Client: The target is a PRC-barrel domain-containing protein from Micromonosporaceae: MNVVEDLGAKVSYLALPVGTRVYDVDSAPVGVVEHMLTDEPKDIFHGIIVAPPGSDQSHRFAHREQIADLYERGVVLSVPGAEMHEPSEDTPARRAEAAGDDPVQVGLRHAWEWLSRPR

The starting minibinder is: PSEEELEDLENFMYDVIDLRAAVIRQGGKTEKGKKAVELLDYRIFELVKKPKTEEELEEIIEKNKEYLKKIMELYENN

Consultant: All structures and outcomes here are computed predictions, with no experimental confirmation.

Client: The first step is I24L, in the binder's first helix, where Ile24 only grazes the target's Glu34 and His59. Which way would binding move?

Consultant: Probably nowhere; the prediction stays flat. Leucine skims the same residues, so rearranging this side chain's branches seems to matter little. The starting design remains the current lead.

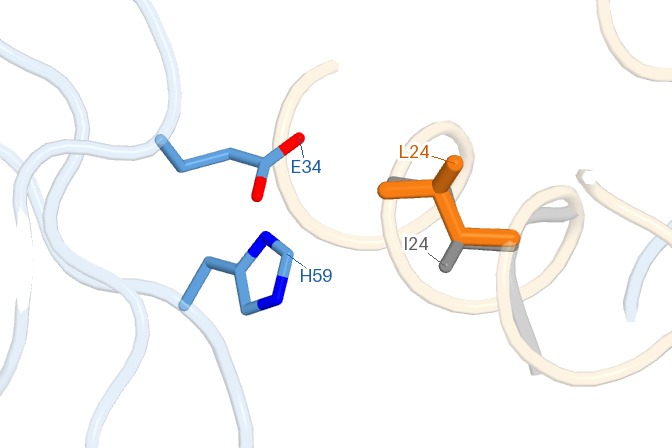
I24L is shown with the old side chain in gray, the new one in orange, and the target's Glu34 and His59 in blue. Throughout, dashed lines are the polar contacts of just the one model drawn; the text goes by what most predictions agree on, which may be fewer bonds.

Client: Leu9, on the same helix, rests against the target's Trp114. Does L9M impair binding?

Consultant: No, predicted binding is left intact. Methionine also lies against Trp114, and is probably long and hydrophobic enough to do the same job. With no gain, Leu9 stays.

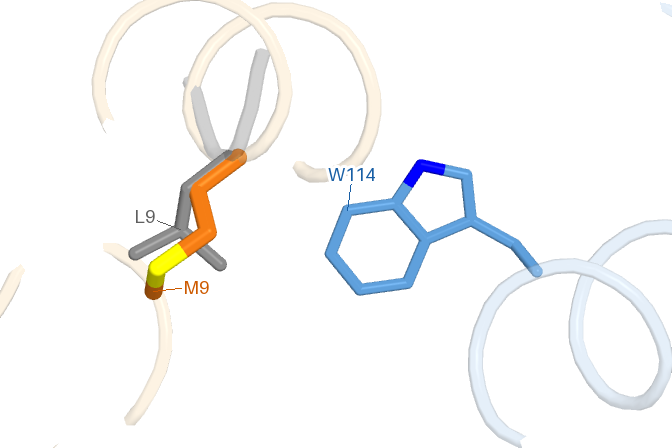
L9M is shown beside the target's Trp114.

Client: Glu46, in the binder's second helix, has no lasting contact with the target. Is E46D positive, negative or null for affinity?

Consultant: Null, the prediction suggests. Aspartate keeps the negative charge on a shorter side chain and likewise finds no steady partner. The mutation is not kept.

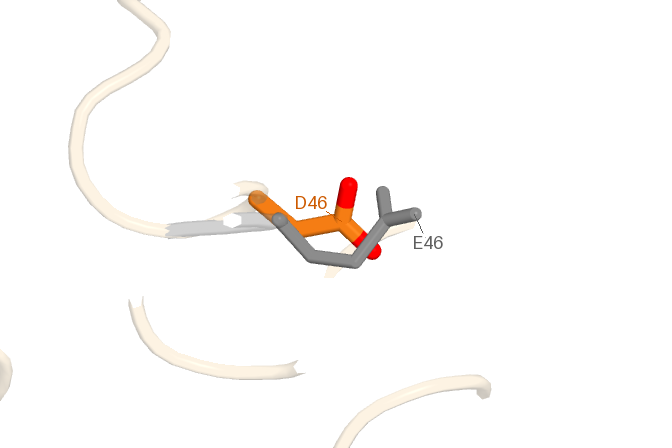
E46D is shown with no target residue near enough to draw.

Client: Tyr14, in the binder's first helix, touches the target's Phe61 and His85. If the current lead acquires Y14L, where does binding go?

Consultant: Upward, by prediction. Leucine leaves Phe61 and settles along the target's loop at His85, Glu86 and Pro87, while the binder's Glu10 gains a hydrogen bond to His85. The smaller side chain may fit this loop better than a bulky ring does. Y14L is carried forward.

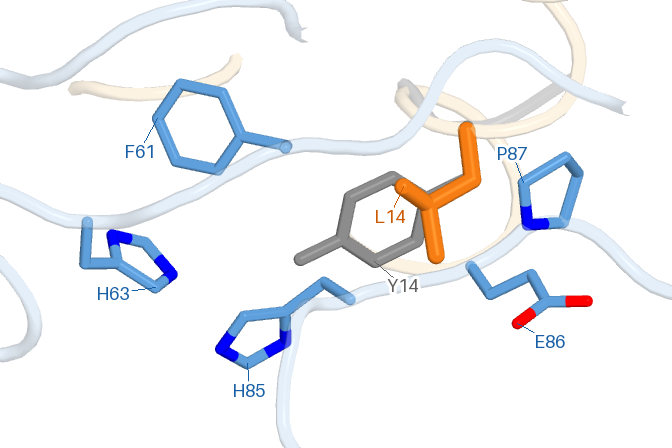
Y14L is shown with the target's Phe61, His63, His85, Glu86 and Pro87.

Client: The binder's Leu19, also in the first helix, meets a target helix at Val104, Gly107 and Leu108. Does L19K hurt binding?

Consultant: Yes, predicted binding is severely impaired. The variant cannot be placed reliably on the target, so its contacts are unknown. A likely cause is the cost of burying lysine's charge against a nonpolar patch. Leu19 stays.

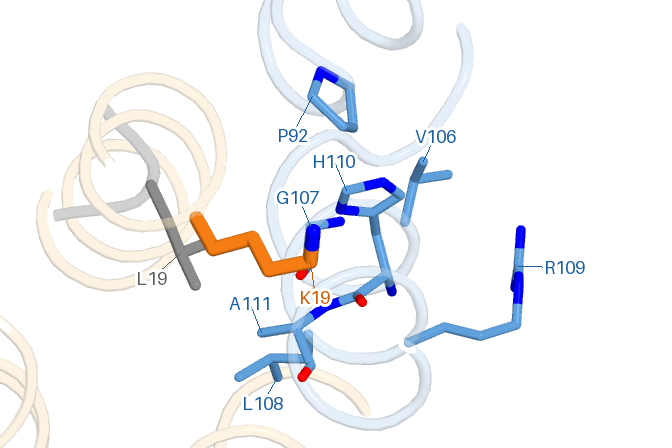
L19K is overlaid on the earlier design's pose, near target residues including Gly107, Leu108 and Ala111.

Client: Further along the binder's first helix, Arg25 forms a salt bridge with the target's Glu97. How would you rate R25K for affinity?

Consultant: Positive, as computed. Lysine makes the same salt bridge, so the contacts do not explain the gain. R25K joins Y14L in the current lead.

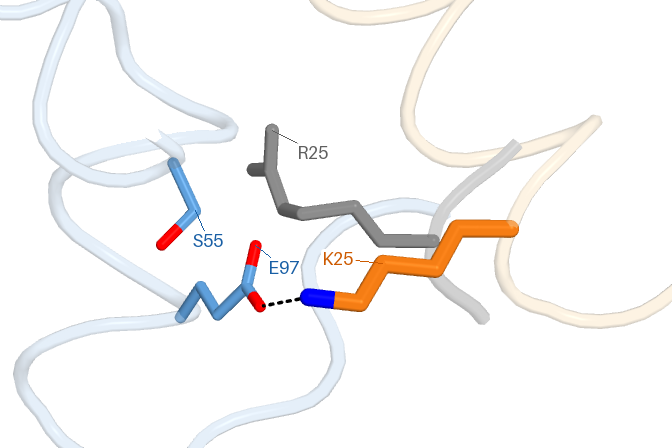
R25K is shown with the target's Ser55 and Glu97.

Client: Back at the binder's Leu9, against the target's Trp114, which way would L9A move binding?

Consultant: Sharply downward, in the prediction. Alanine hardly reaches Trp114, and contacts shift elsewhere, with the binder's Asp18 losing its hydrogen bond to the target's Ser58. Since methionine is tolerated, this position probably needs enough nonpolar bulk to cover the tryptophan ring. Leucine is retained.

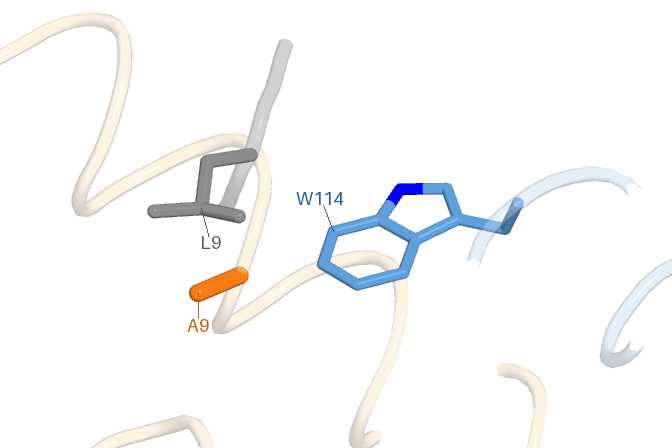
L9A is shown beside the target's Trp114.

Client: Ile71, in the binder's third helix, contacts the target's Leu108. Does I71V weaken binding?

Consultant: No, binding is expected to hold. Valine is a carbon smaller but still reaches Leu108, which is apparently enough. The current lead is unchanged.

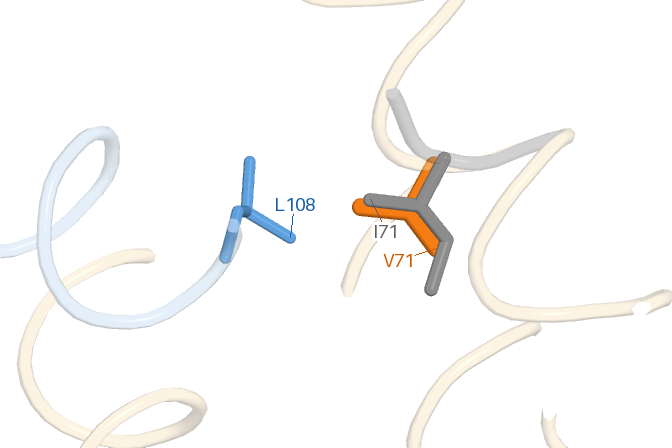
I71V is shown beside the target's Leu108.

Client: Arg20, in the binder's first helix, forms a salt bridge with the target's Glu34, and both leans on and hydrogen-bonds to neighboring His35. Is R20H positive, negative or null?

Consultant: Strongly negative for predicted affinity. Histidine touches the target's His35 and Ile49, but the salt bridge and hydrogen bond are gone. Being shorter and mostly uncharged, it probably cannot replace arginine opposite the glutamate. Arg20 stays.

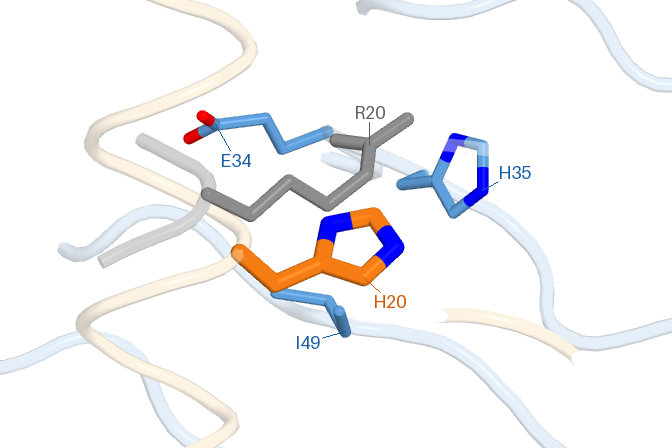
R20H is shown with the target's Glu34, His35 and Ile49.

Client: Leu68, in the binder's third helix, sits among the target's Ala111, Trp112 and Leu115. Where would L68V take binding?

Consultant: Most likely nowhere; modelled binding stays level. Valine keeps those partners, although the binder's Lys69 slips off Trp112. A smaller hydrophobic residue seems adequate here, but the mutation is not adopted.

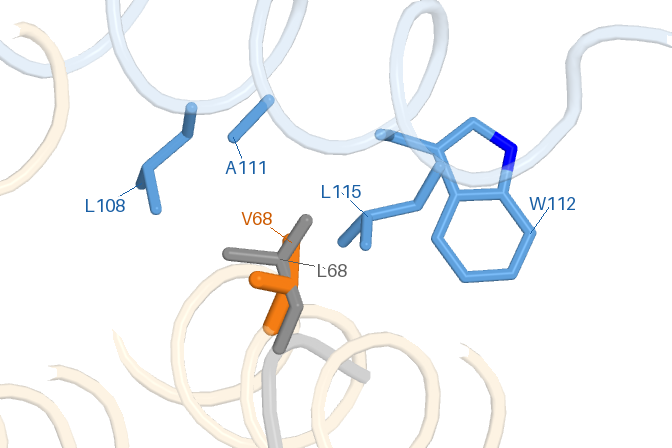
L68V is shown with the target's Leu108, Ala111, Trp112 and Leu115.

Client: Val16, in the binder's first helix, makes no consistent contact with the target. Does V16L impair binding?

Consultant: No, it improves predicted binding. Leucine itself just brushes the target's Ala111, but the binder's Phe45 now meets the target's Ile44, and the binder's Ile61 meets the target's Trp114. The extra bulk may act indirectly, adjusting how the binder's helices sit. The current lead becomes Y14L/V16L/R25K.

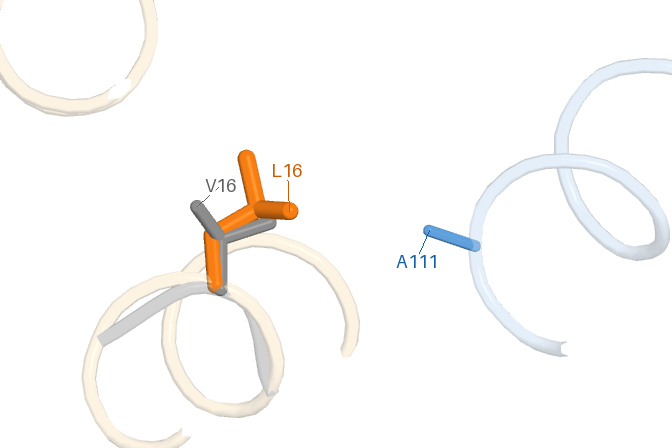
V16L is shown beside the target's Ala111.

Client: The binder's Lys25 pairs with the target's Glu97. How do you rate K25R, which restores the original residue?

Consultant: Negative for computed affinity, by a wide margin. Arginine keeps the salt bridge, while elsewhere the binder's Asn11 loses its hydrogen bonding to the target's Ser88. Lysine comes out ahead in both comparisons, so charge alone is not the explanation. Arginine's larger end group may nudge the first helix, though that is uncertain. Lys25 stays.

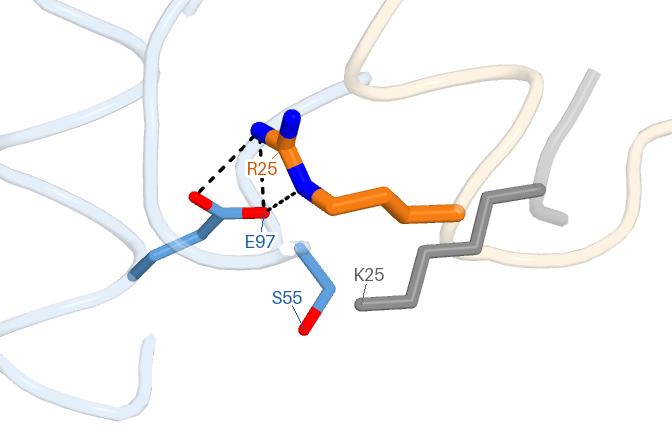
K25R is shown with the target's Ser55 and Glu97.

Client: Ile17, in the binder's first helix, nestles against the target's Ile49 and His59. Suppose the current lead acquires I17Y: which way does binding go?

Consultant: Far downward, according to the prediction. Tyrosine keeps Ile49 but loses His59, and the binder's Asn11 and Asp18 lose hydrogen bonds to the target's Ser88 and Ser58, respectively. The ring may be too large to let the helix seat against these loops. Ile17 is retained.

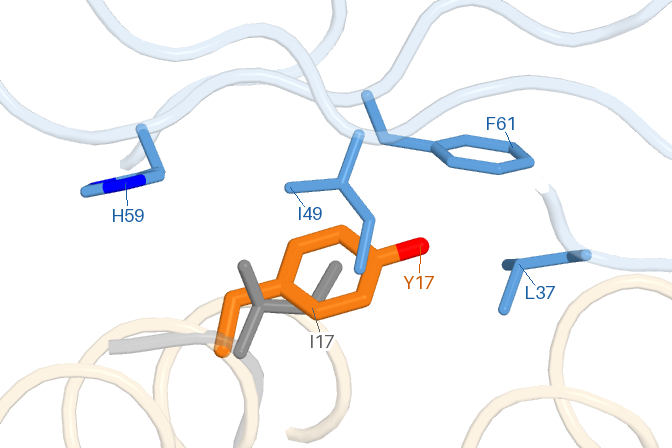
I17Y is shown with the target's Leu37, Ile49, His59 and Phe61.

Client: Lys69, in the binder's third helix, lies along the target's Trp112. Does K69M harm binding?

Consultant: No, modelled binding is about the same. Methionine keeps the contact, suggesting that it relies on the side chain's nonpolar length more than on charge. The current lead stands.

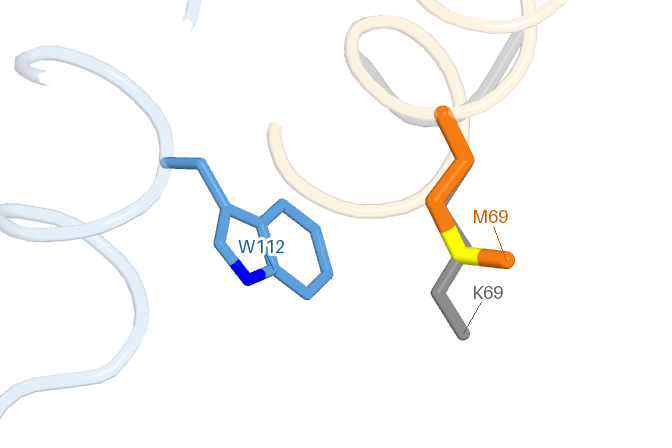
K69M is shown beside the target's Trp112.

Client: Ala22, in the binder's first helix, touches the target's Pro103. Would you call A22V positive, negative or null?

Consultant: Negative, with a large predicted loss. Valine touches both Pro103 and the target's Val104, but the binder's Asn11 loses its hydrogen bonding to the target's Ser88, and the binder's Asp15 leaves the target's Thr91. The branched side chain may wedge into a tight spot and displace the helix, so an added contact need not help. Ala22 stays.

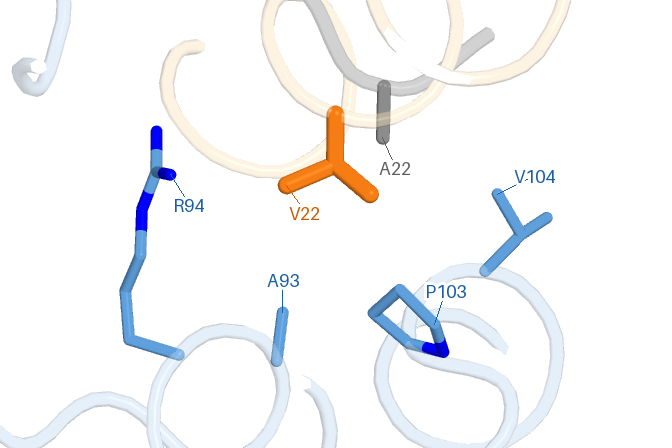
A22V is shown with the target's Ala93, Arg94, Pro103 and Val104.

Client: Returning to the binder's Leu68, against the target's Ala111, Trp112 and Leu115, which way would L68F move binding?

Consultant: Neither way, by prediction. Phenylalanine trades Trp112 for the target's Leu108, which the binder's Met72 stops touching. Together with valine, this suggests room for hydrophobic residues of several sizes. Leu68 is kept.

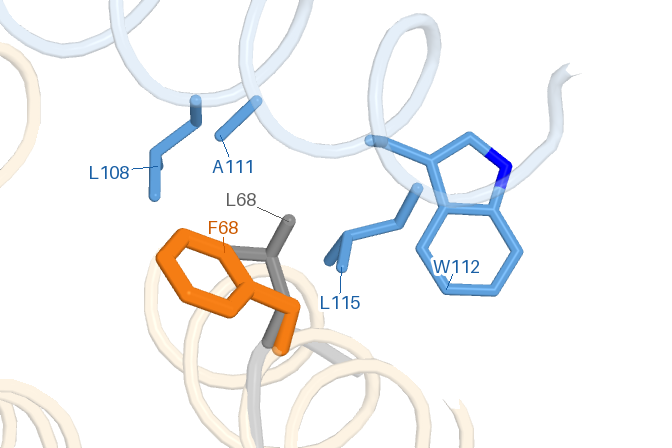
L68F is shown with the target's Leu108, Ala111, Trp112 and Leu115.

Client: Which design is best overall?

Consultant: Y14L/V16L/R25K, which has a confidently modelled interface and is predicted to bind far better than the starting design. Its sequence is: PSEEELEDLENFMLDLIDLRAAVIKQGGKTEKGKKAVELLDYRIFELVKKPKTEEELEEIIEKNKEYLKKIMELYENN

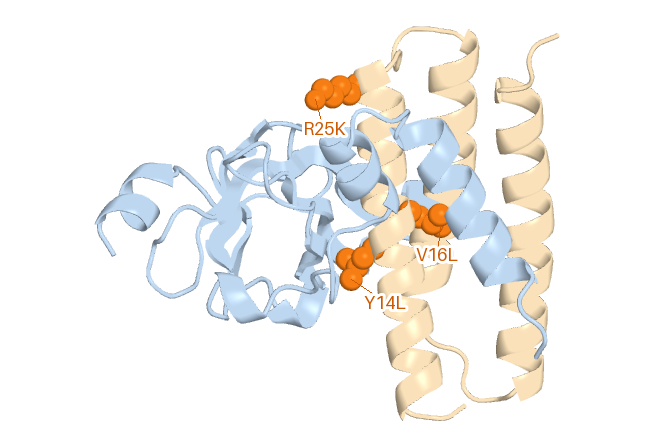
The whole complex is shown with the target in pale blue, the binder in pale orange, and the Y14L/V16L/R25K side chains as orange spheres.

Client: What does this target want from a binder?

Consultant: The predictions favor a closely fitted first helix with both hydrophobic and charged anchors. That means leucine or methionine at binder position 9 for the target's Trp114, leucine at 19 for its Val104 and Leu108, and arginine at 20 for its Glu34 and His35. They prefer leucine to tyrosine at 14, beside the target's His85 loop, leucine to valine at 16, and lysine to arginine at 25, opposite the target's Glu97.

The binder's third helix covers the target's nonpolar face from Leu108 to Leu115 and appears more forgiving, accepting the hydrophobic swaps at 68, 69 and 71 without gain. Conservative changes at binder positions 24 and 46 also look neutral. The predictions argue against shrinking position 9 to alanine, burying a charge at 19, giving up the salt bridge at 20, or adding bulk at 17 and 22, where they favor isoleucine and alanine.